Nanobody variants against Bacillus subtilis YwpF

The target is the uncharacterized protein YwpF: MKTFKLVDLNVERVDKEEQSIEQFPLIDGLIINKEDGENHWLIEALVQKEHLSFFEQLQNSQSEAKVFVTITKKSNRPAQLTAAVKNIVKLEESIQVLLYGQMVTRKQQGTETILESLVKEGYTGTKLIEAFKQKL

The starting binder is a nanobody: EVQLVESGGGLVQPGGSLTLSCAASGSTFGIIIMAWYRQAPGKKRELVAGITLLGVTKYADSVKGRFTISRDNAKNSVYLQMNSLRAEDTAVYYCAVQTIFGDGPDHWGQGTLVTVSS

The predicted pose of the binder on its target:
Amino acid sequence: MKTFKLVDLNVERVDKEEQSIEQFPLIDGLIINKEDGENHWLIEALVQKEHLSFFEQLQNSQSEAKVFVTITKKSNRPAQLTAAVKNIVKLEESIQVLLYGQMVTRKQQGTETILESLVKEGYTGTKLIEAFKQKL
Amino acid sequence: EVQLVESGGGLVQPGGSLTLSCAASGSTFGIIIMAWYRQAPGKKRELVAGITLLGVTKYADSVKGRFTISRDNAKNSVYLQMNSLRAEDTAVYYCAVQTIFGDGPDHWGQGTLVTVSS
């Protein structure tokens, strides 16, 4: 397994009709690649205790959420995961939140953005396919 | 399957020091908390100290300031430094781990005896 510094954490709110992304300032954080060929990752985030209700609600929903992580340094491009809260450790002034899931590949994310822009420009059928191939 | 091997127990005089060690082997991915519990004769097993992957610690009130837990993530090992030992610290000490899939400690060592006697 490989361990990396987690420097930024953003989590999708899944319990409302309006989709939003909430940033959680980190006291400290780690992200760990299982290296199992299935792209599994563990996120360990130490955050202020005021965030407990958000993560408890997410855990109780038993749903996966979109999670955006920045690894190593804040200038790096965020990576996306689909993950669930597996554990919350309550401490005196903080909580340690444990999320587990799978990383979405950057090619997969980039592919969707390219297709969306081409459809908005009016590309359809074989022209859409040819324009998409050019931008790969 | 996780396997836990404790070492370092023994007989020590009051005021003395002892270091316990525990190494985890097998399927060690997903170990999120490593901990020491103890059980004295006729008493319930109690948490002594726990430590997370990020190194956040928790101690029983009875051992704060005297015991220090540490962990080496590269070796999948946890240590308990016990200083200023007292007769009431006499117990069997158990290494325990909690995995990401457990609601509490889900793997246990066989225990190591610590006896504090004058």

The site lies mostly on the target's strands, where nonpolar Leu30, Ile32, Leu42, Leu46, Val89 and Leu98 sit among Glu44, Asn87, Gln96 and Tyr100. Loops add Met1, Lys34, Leu91 and Glu92. Numbering is sequential along each chain, not by an antibody scheme.

All structures and binding effects here are computed rather than measured. Each mutant is compared with the template, the best design so far, beginning with the starting nanobody, which has no reliably predicted placement on the target.

Glycine in place of Val56, in CDR2, has essentially no predicted effect on binding. The glycine only grazes target Leu91, and removing the valine side chain brings no evident benefit or cost. The template keeps valine.

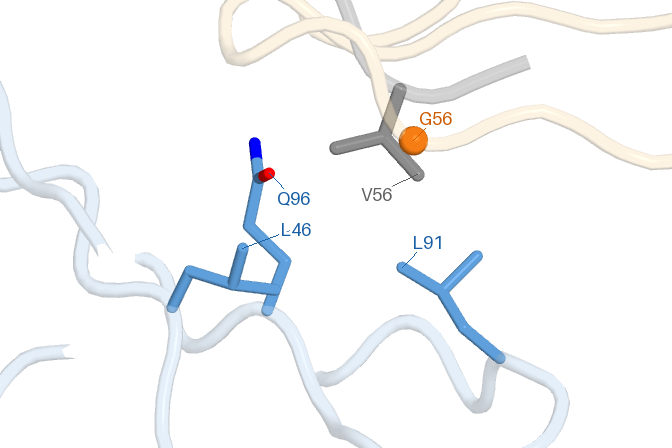
Glycine in place of Val56 near target Leu46, Leu91 and Gln96, with the old residue gray, the new one orange and the target's residues blue. Throughout, dashed lines are the polar contacts of just the one model drawn; the text counts only contacts that most of the models share.

With asparagine in place of Ile32, in CDR1, predicted binding is lower. A polar amide may suit this spot less than a hydrocarbon does, but neither mutant nor template is placed firmly enough to show why.

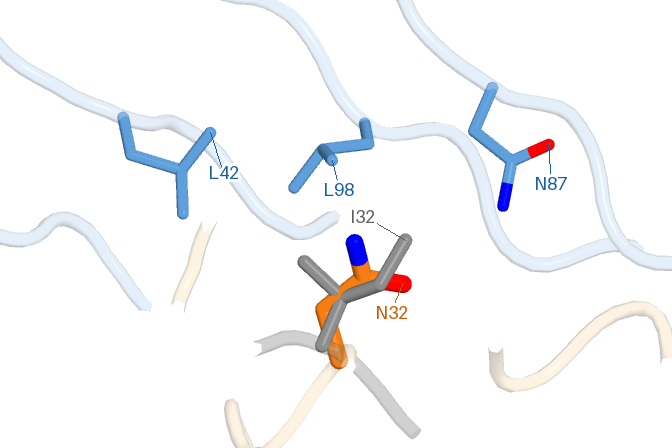
Asparagine in place of binder Ile32, with target Leu42, Asn87 and Leu98.

The mutant with asparagine in place of Gln98, in CDR3, is a weaker predicted binder than the template. The edit keeps the amide and shortens its reach by one carbon. That reach may matter, though the placement remains uncertain.

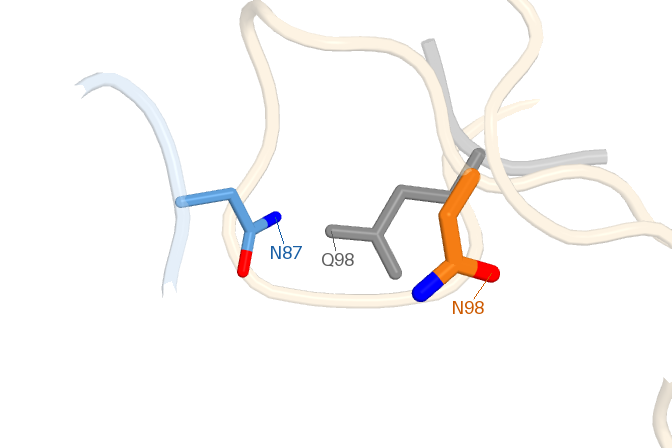
Asparagine in place of Gln98, with target Asn87.

Tyrosine in place of Leu54, in CDR2, is expected to hinder binding. A long, rigid ring could be harder to fit than leucine, but there are no dependable contacts to check this against.

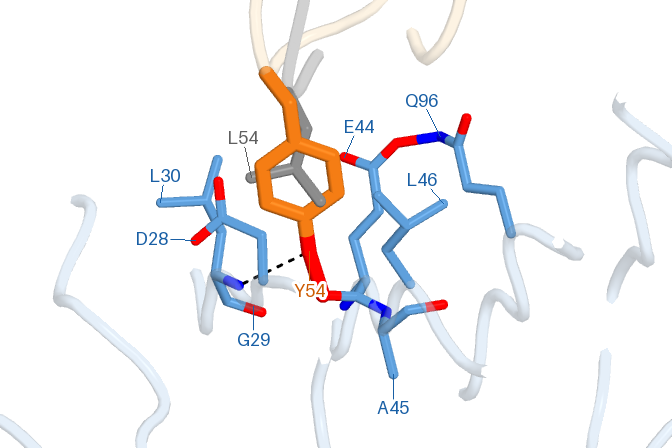
Tyrosine in place of Leu54, with target residues including Leu30, Glu44 and Leu46.

With tryptophan in place of the binder's Ile32, modelled affinity goes up slightly. The nanobody now has a credible placement, in which the indole hydrogen-bonds to target Glu44 and rests against Asn87, Val89 and Leu98. A broad nonpolar ring with one hydrogen-bond donor plausibly suits this mixed patch. This mutant becomes the template.

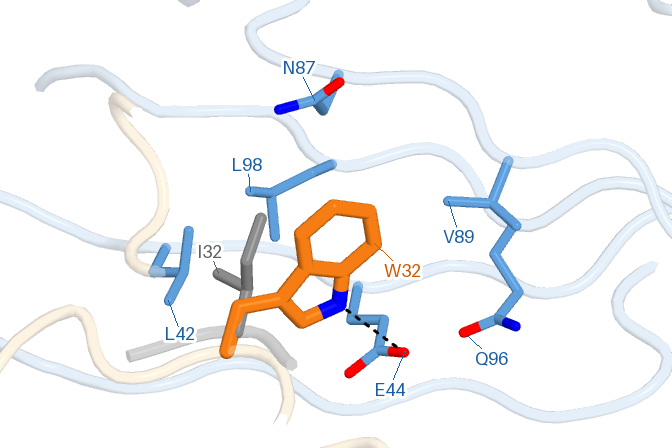
Tryptophan in place of binder Ile32, with target residues including Glu44, Asn87, Val89 and Leu98.

Tryptophan in place of Thr52, in CDR2, has about no net effect on predicted binding. Threonine's hydrogen bond to target Glu44 gives way to packing against Val89 and Gln96. Binder Leu53 and Phe101 gain contacts with target Leu30 and Tyr100, respectively, while binder Val56 leaves target Gln96. The changes seem to cancel, and threonine stays.

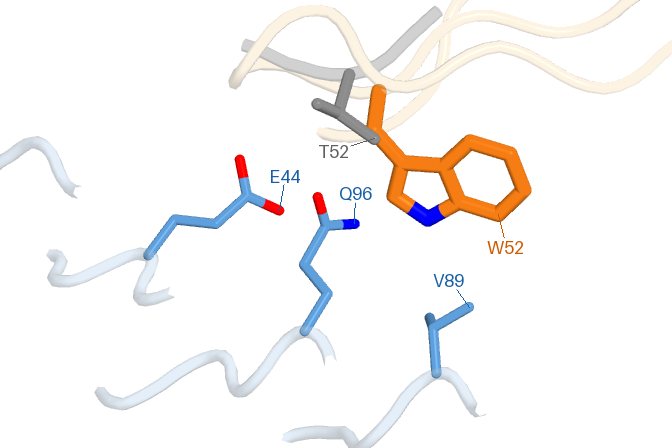
Tryptophan in place of Thr52, with target Glu44, Val89 and Gln96.

For tyrosine in place of Ile100, in CDR3, computed binding is lower. The isoleucine nestles against target Leu42, Leu98 and Tyr100, whereas the mutant can no longer be placed with confidence. This largely nonpolar patch probably accommodates a compact branched chain better than a hydroxyl-tipped ring.

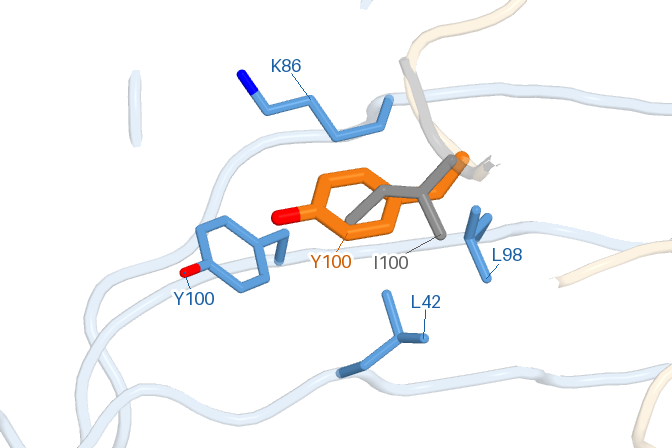
Tyrosine in place of binder Ile100, with target Leu42, Lys86, Leu98 and Tyr100.

The mutant with arginine in place of Leu53, in CDR2, is a slightly stronger predicted binder. Leucine touches target Ile32; arginine lies along Leu30, Ile32 and Glu44 and forms a salt bridge with the glutamate. Binder Phe29 gains target Leu42, and binder Val56 trades target Gln96 for Leu46. Binder Thr52 and Leu54 lose their hydrogen bonds to Glu44, which may limit the gain. Arginine is carried forward.

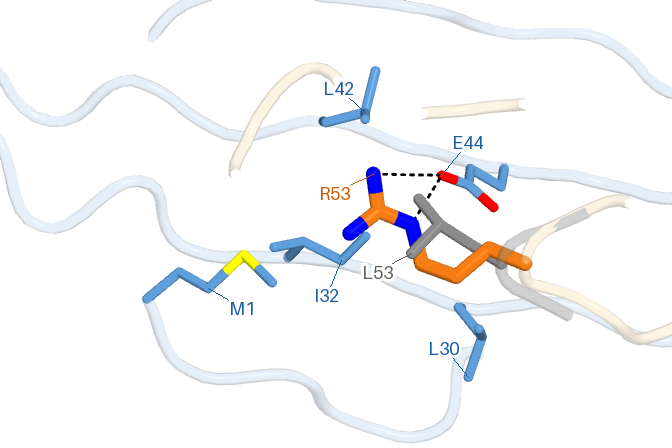
Arginine in place of Leu53, with target residues including Leu30, Ile32 and Glu44.

Glutamate in place of Phe29, in CDR1, is predicted to hinder binding severely. The phenyl ring sits among target Met1, Ile32, Lys34, Leu42 and Tyr100, and with glutamate the nanobody has no convincing placement. Losing the ring and putting a charge in these mostly nonpolar surroundings is likely costly, even with a lysine nearby.

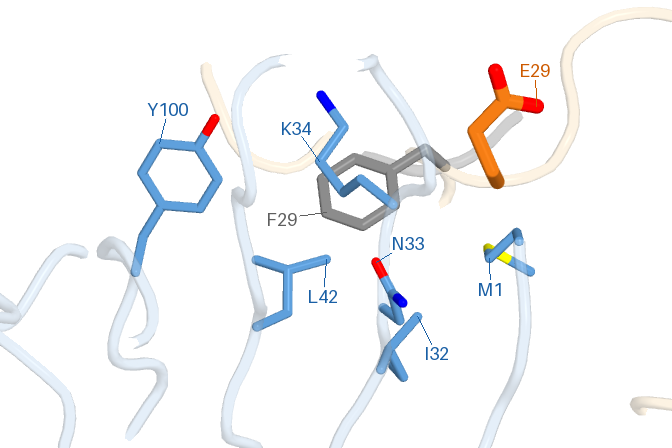
Glutamate in place of Phe29, with target residues including Met1, Ile32, Lys34, Leu42 and Tyr100.

With phenylalanine in place of Ile33, in CDR1, and glycine in place of Val56, in CDR2, predicted affinity goes up. Phenylalanine packs against target Val89, which isoleucine hardly reaches. Glycine gives up valine's packing on target Leu46 and Leu91, just brushing the latter, and the binder's framework Lys64 gains a salt bridge to target Glu92. Glycine alone is neutral on the starting template, but neither edit is isolated on this one, so the credit belongs to the pair. Both enter the template.

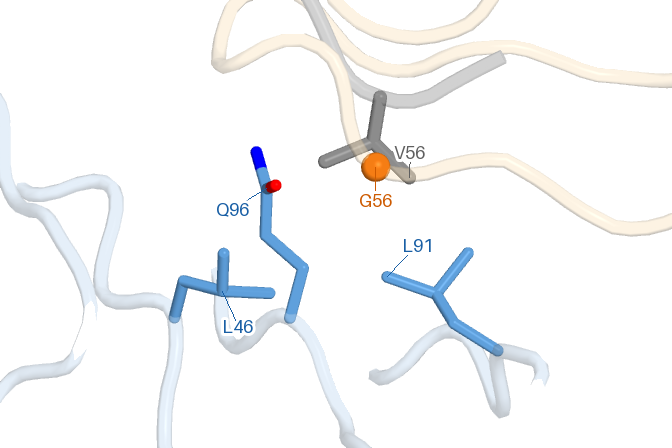
Glycine in place of Val56, with target Leu46, Leu91 and Gln96.

Serine in place of Gly102, in CDR3, has an unfavorable predicted effect on binding. Both residues make a backbone hydrogen bond to target Asn87. The losses lie elsewhere, as binder Trp32, Phe33 and Lys64 part from target Gln96, Val89 and Glu92, respectively. Glycine may allow a loop shape that serine disturbs, and it is retained.

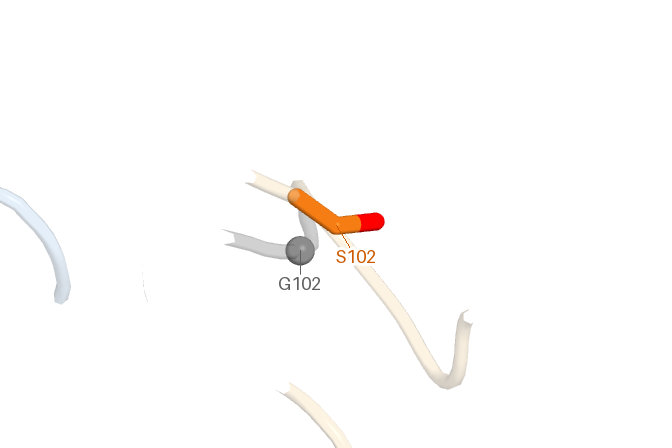
Serine in place of Gly102, with no target residue near enough to be drawn.

For glutamate in place of Tyr59, in CDR2, predicted binding is about steady. Tyrosine's backbone hydrogen bond to target Glu92 disappears, and glutamate finds no lasting partner. The same three contacts lost in the serine mutant go here too, so contact losses alone do not explain either outcome. The template keeps tyrosine.

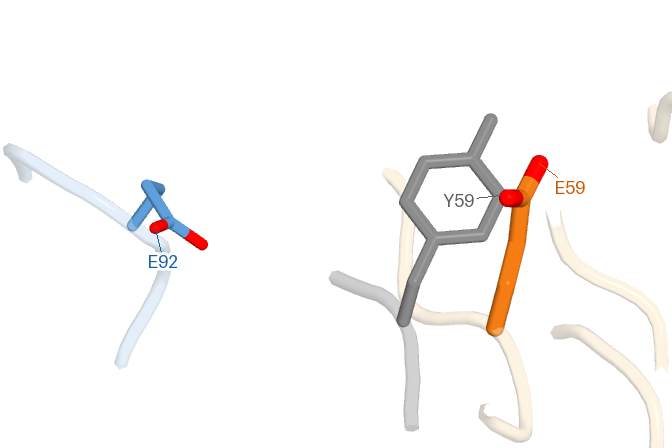
Glutamate in place of Tyr59, with target Glu92.

The mutant with isoleucine in place of Trp32, restoring the starting residue, is a far stronger predicted binder than the template. Isoleucine keeps the packing against target Asn87, Val89 and Leu98 and drops Gln96, while binder Ile100 gains target Lys86. These modest shifts hardly account for so large a gain. Since tryptophan is slightly preferred in the starting nanobody, the best size here seems to depend on the edits since made at positions 33, 53 and 56. Isoleucine is carried forward.

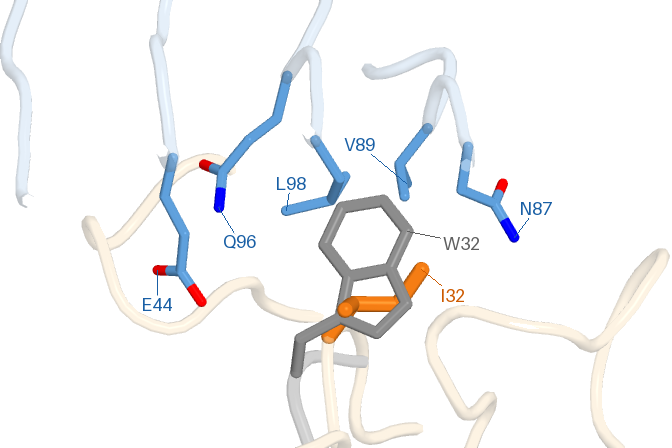
Isoleucine in place of Trp32, with target Glu44, Asn87, Val89, Gln96 and Leu98.

On this template, asparagine in place of Ile32 hinders modelled binding. It hydrogen-bonds to target Gln96 and still touches Leu98, but no longer packs against Asn87 or Val89. Binder Ile100 loses target Lys86, and its backbone hydrogen bond to Asn87 passes to binder Thr99. Asparagine thus falls short in two backgrounds, suggesting that nonpolar packing is worth more here than an added hydrogen bond.

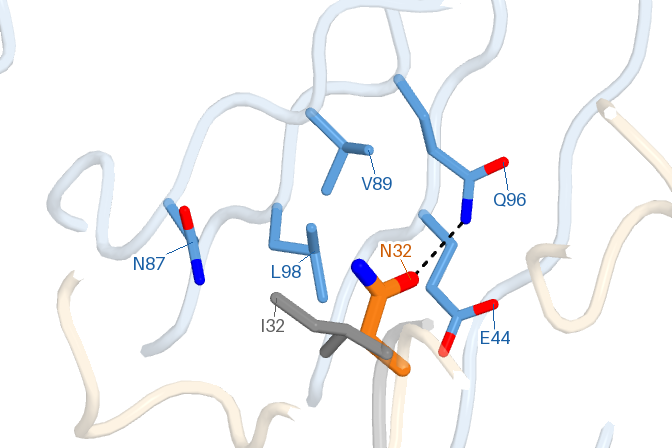
Asparagine in place of binder Ile32, with target Glu44, Asn87, Val89, Gln96 and Leu98.

With leucine in place of Arg53, expected affinity goes down sharply. Leucine still meets target Leu30 and Glu44 but loses target Ile32 and the salt bridge. Binder Ile32 and Thr52 come away from target Val89 and Leu91, respectively, and the backbone hydrogen bond between binder Thr57 and target Glu92 breaks. Arginine appears to steady the wider interface, more so here than when first introduced, and it stays.

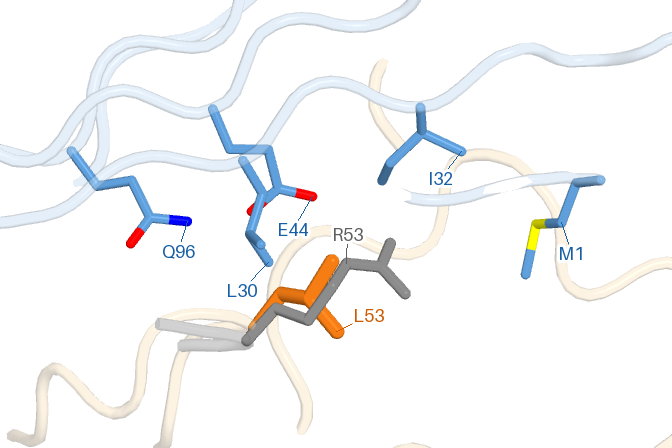
Leucine in place of Arg53, with target residues including Leu30, Ile32 and Glu44.

The best design overall carries phenylalanine in place of Ile33, arginine in place of Leu53 and glycine in place of Val56. It is predicted to bind far better than the start, with moderate confidence in the modelled interface.

Its sequence is: EVQLVESGGGLVQPGGSLTLSCAASGSTFGIIFMAWYRQAPGKKRELVAGITRLGGTKYADSVKGRFTISRDNAKNSVYLQMNSLRAEDTAVYYCAVQTIFGDGPDHWGQGTLVTVSS

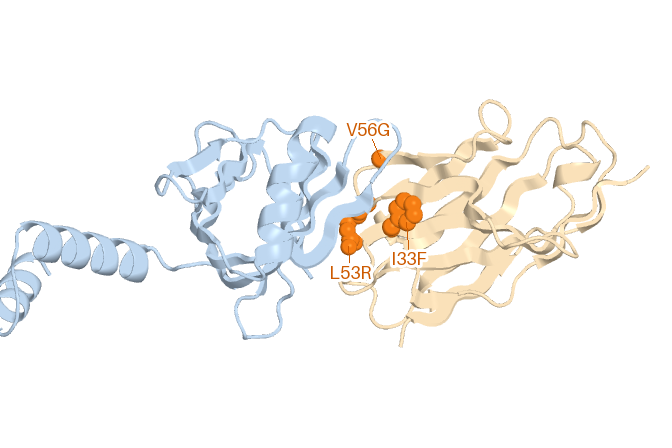
The whole final complex, with the target pale blue, the binder pale orange and the side chains that differ from the start as orange spheres.

The predictions favor a binder that covers the target's nonpolar patches with well-fitted side chains. In CDR1, that means an aromatic ring at position 29 against target Ile32, Leu42 and Tyr100, and, in the final background, isoleucine at 32 against target Val89 and Leu98. Phenylalanine at 33 is favored together with glycine at 56. Branched aliphatic residues suit binder position 54, near target Leu30 and Leu46, and position 100, near target Leu98 and Tyr100.

The best-supported charged contact is from arginine at 53 to target Glu44. Hydrogen bonds also join binder Gln98, Ile100 and Gly102 to target Asn87, and binder Thr52 to target Gln96. Binder Thr57, Tyr59 and Lys64 engage target Glu92, although the last two contacts appear dispensable. The predictions disfavor a negative charge at 29, asparagine at 32 or 98, leucine at 53, tyrosine at 54 or 100, serine at 102, and tryptophan at 32 once the other favored edits are present.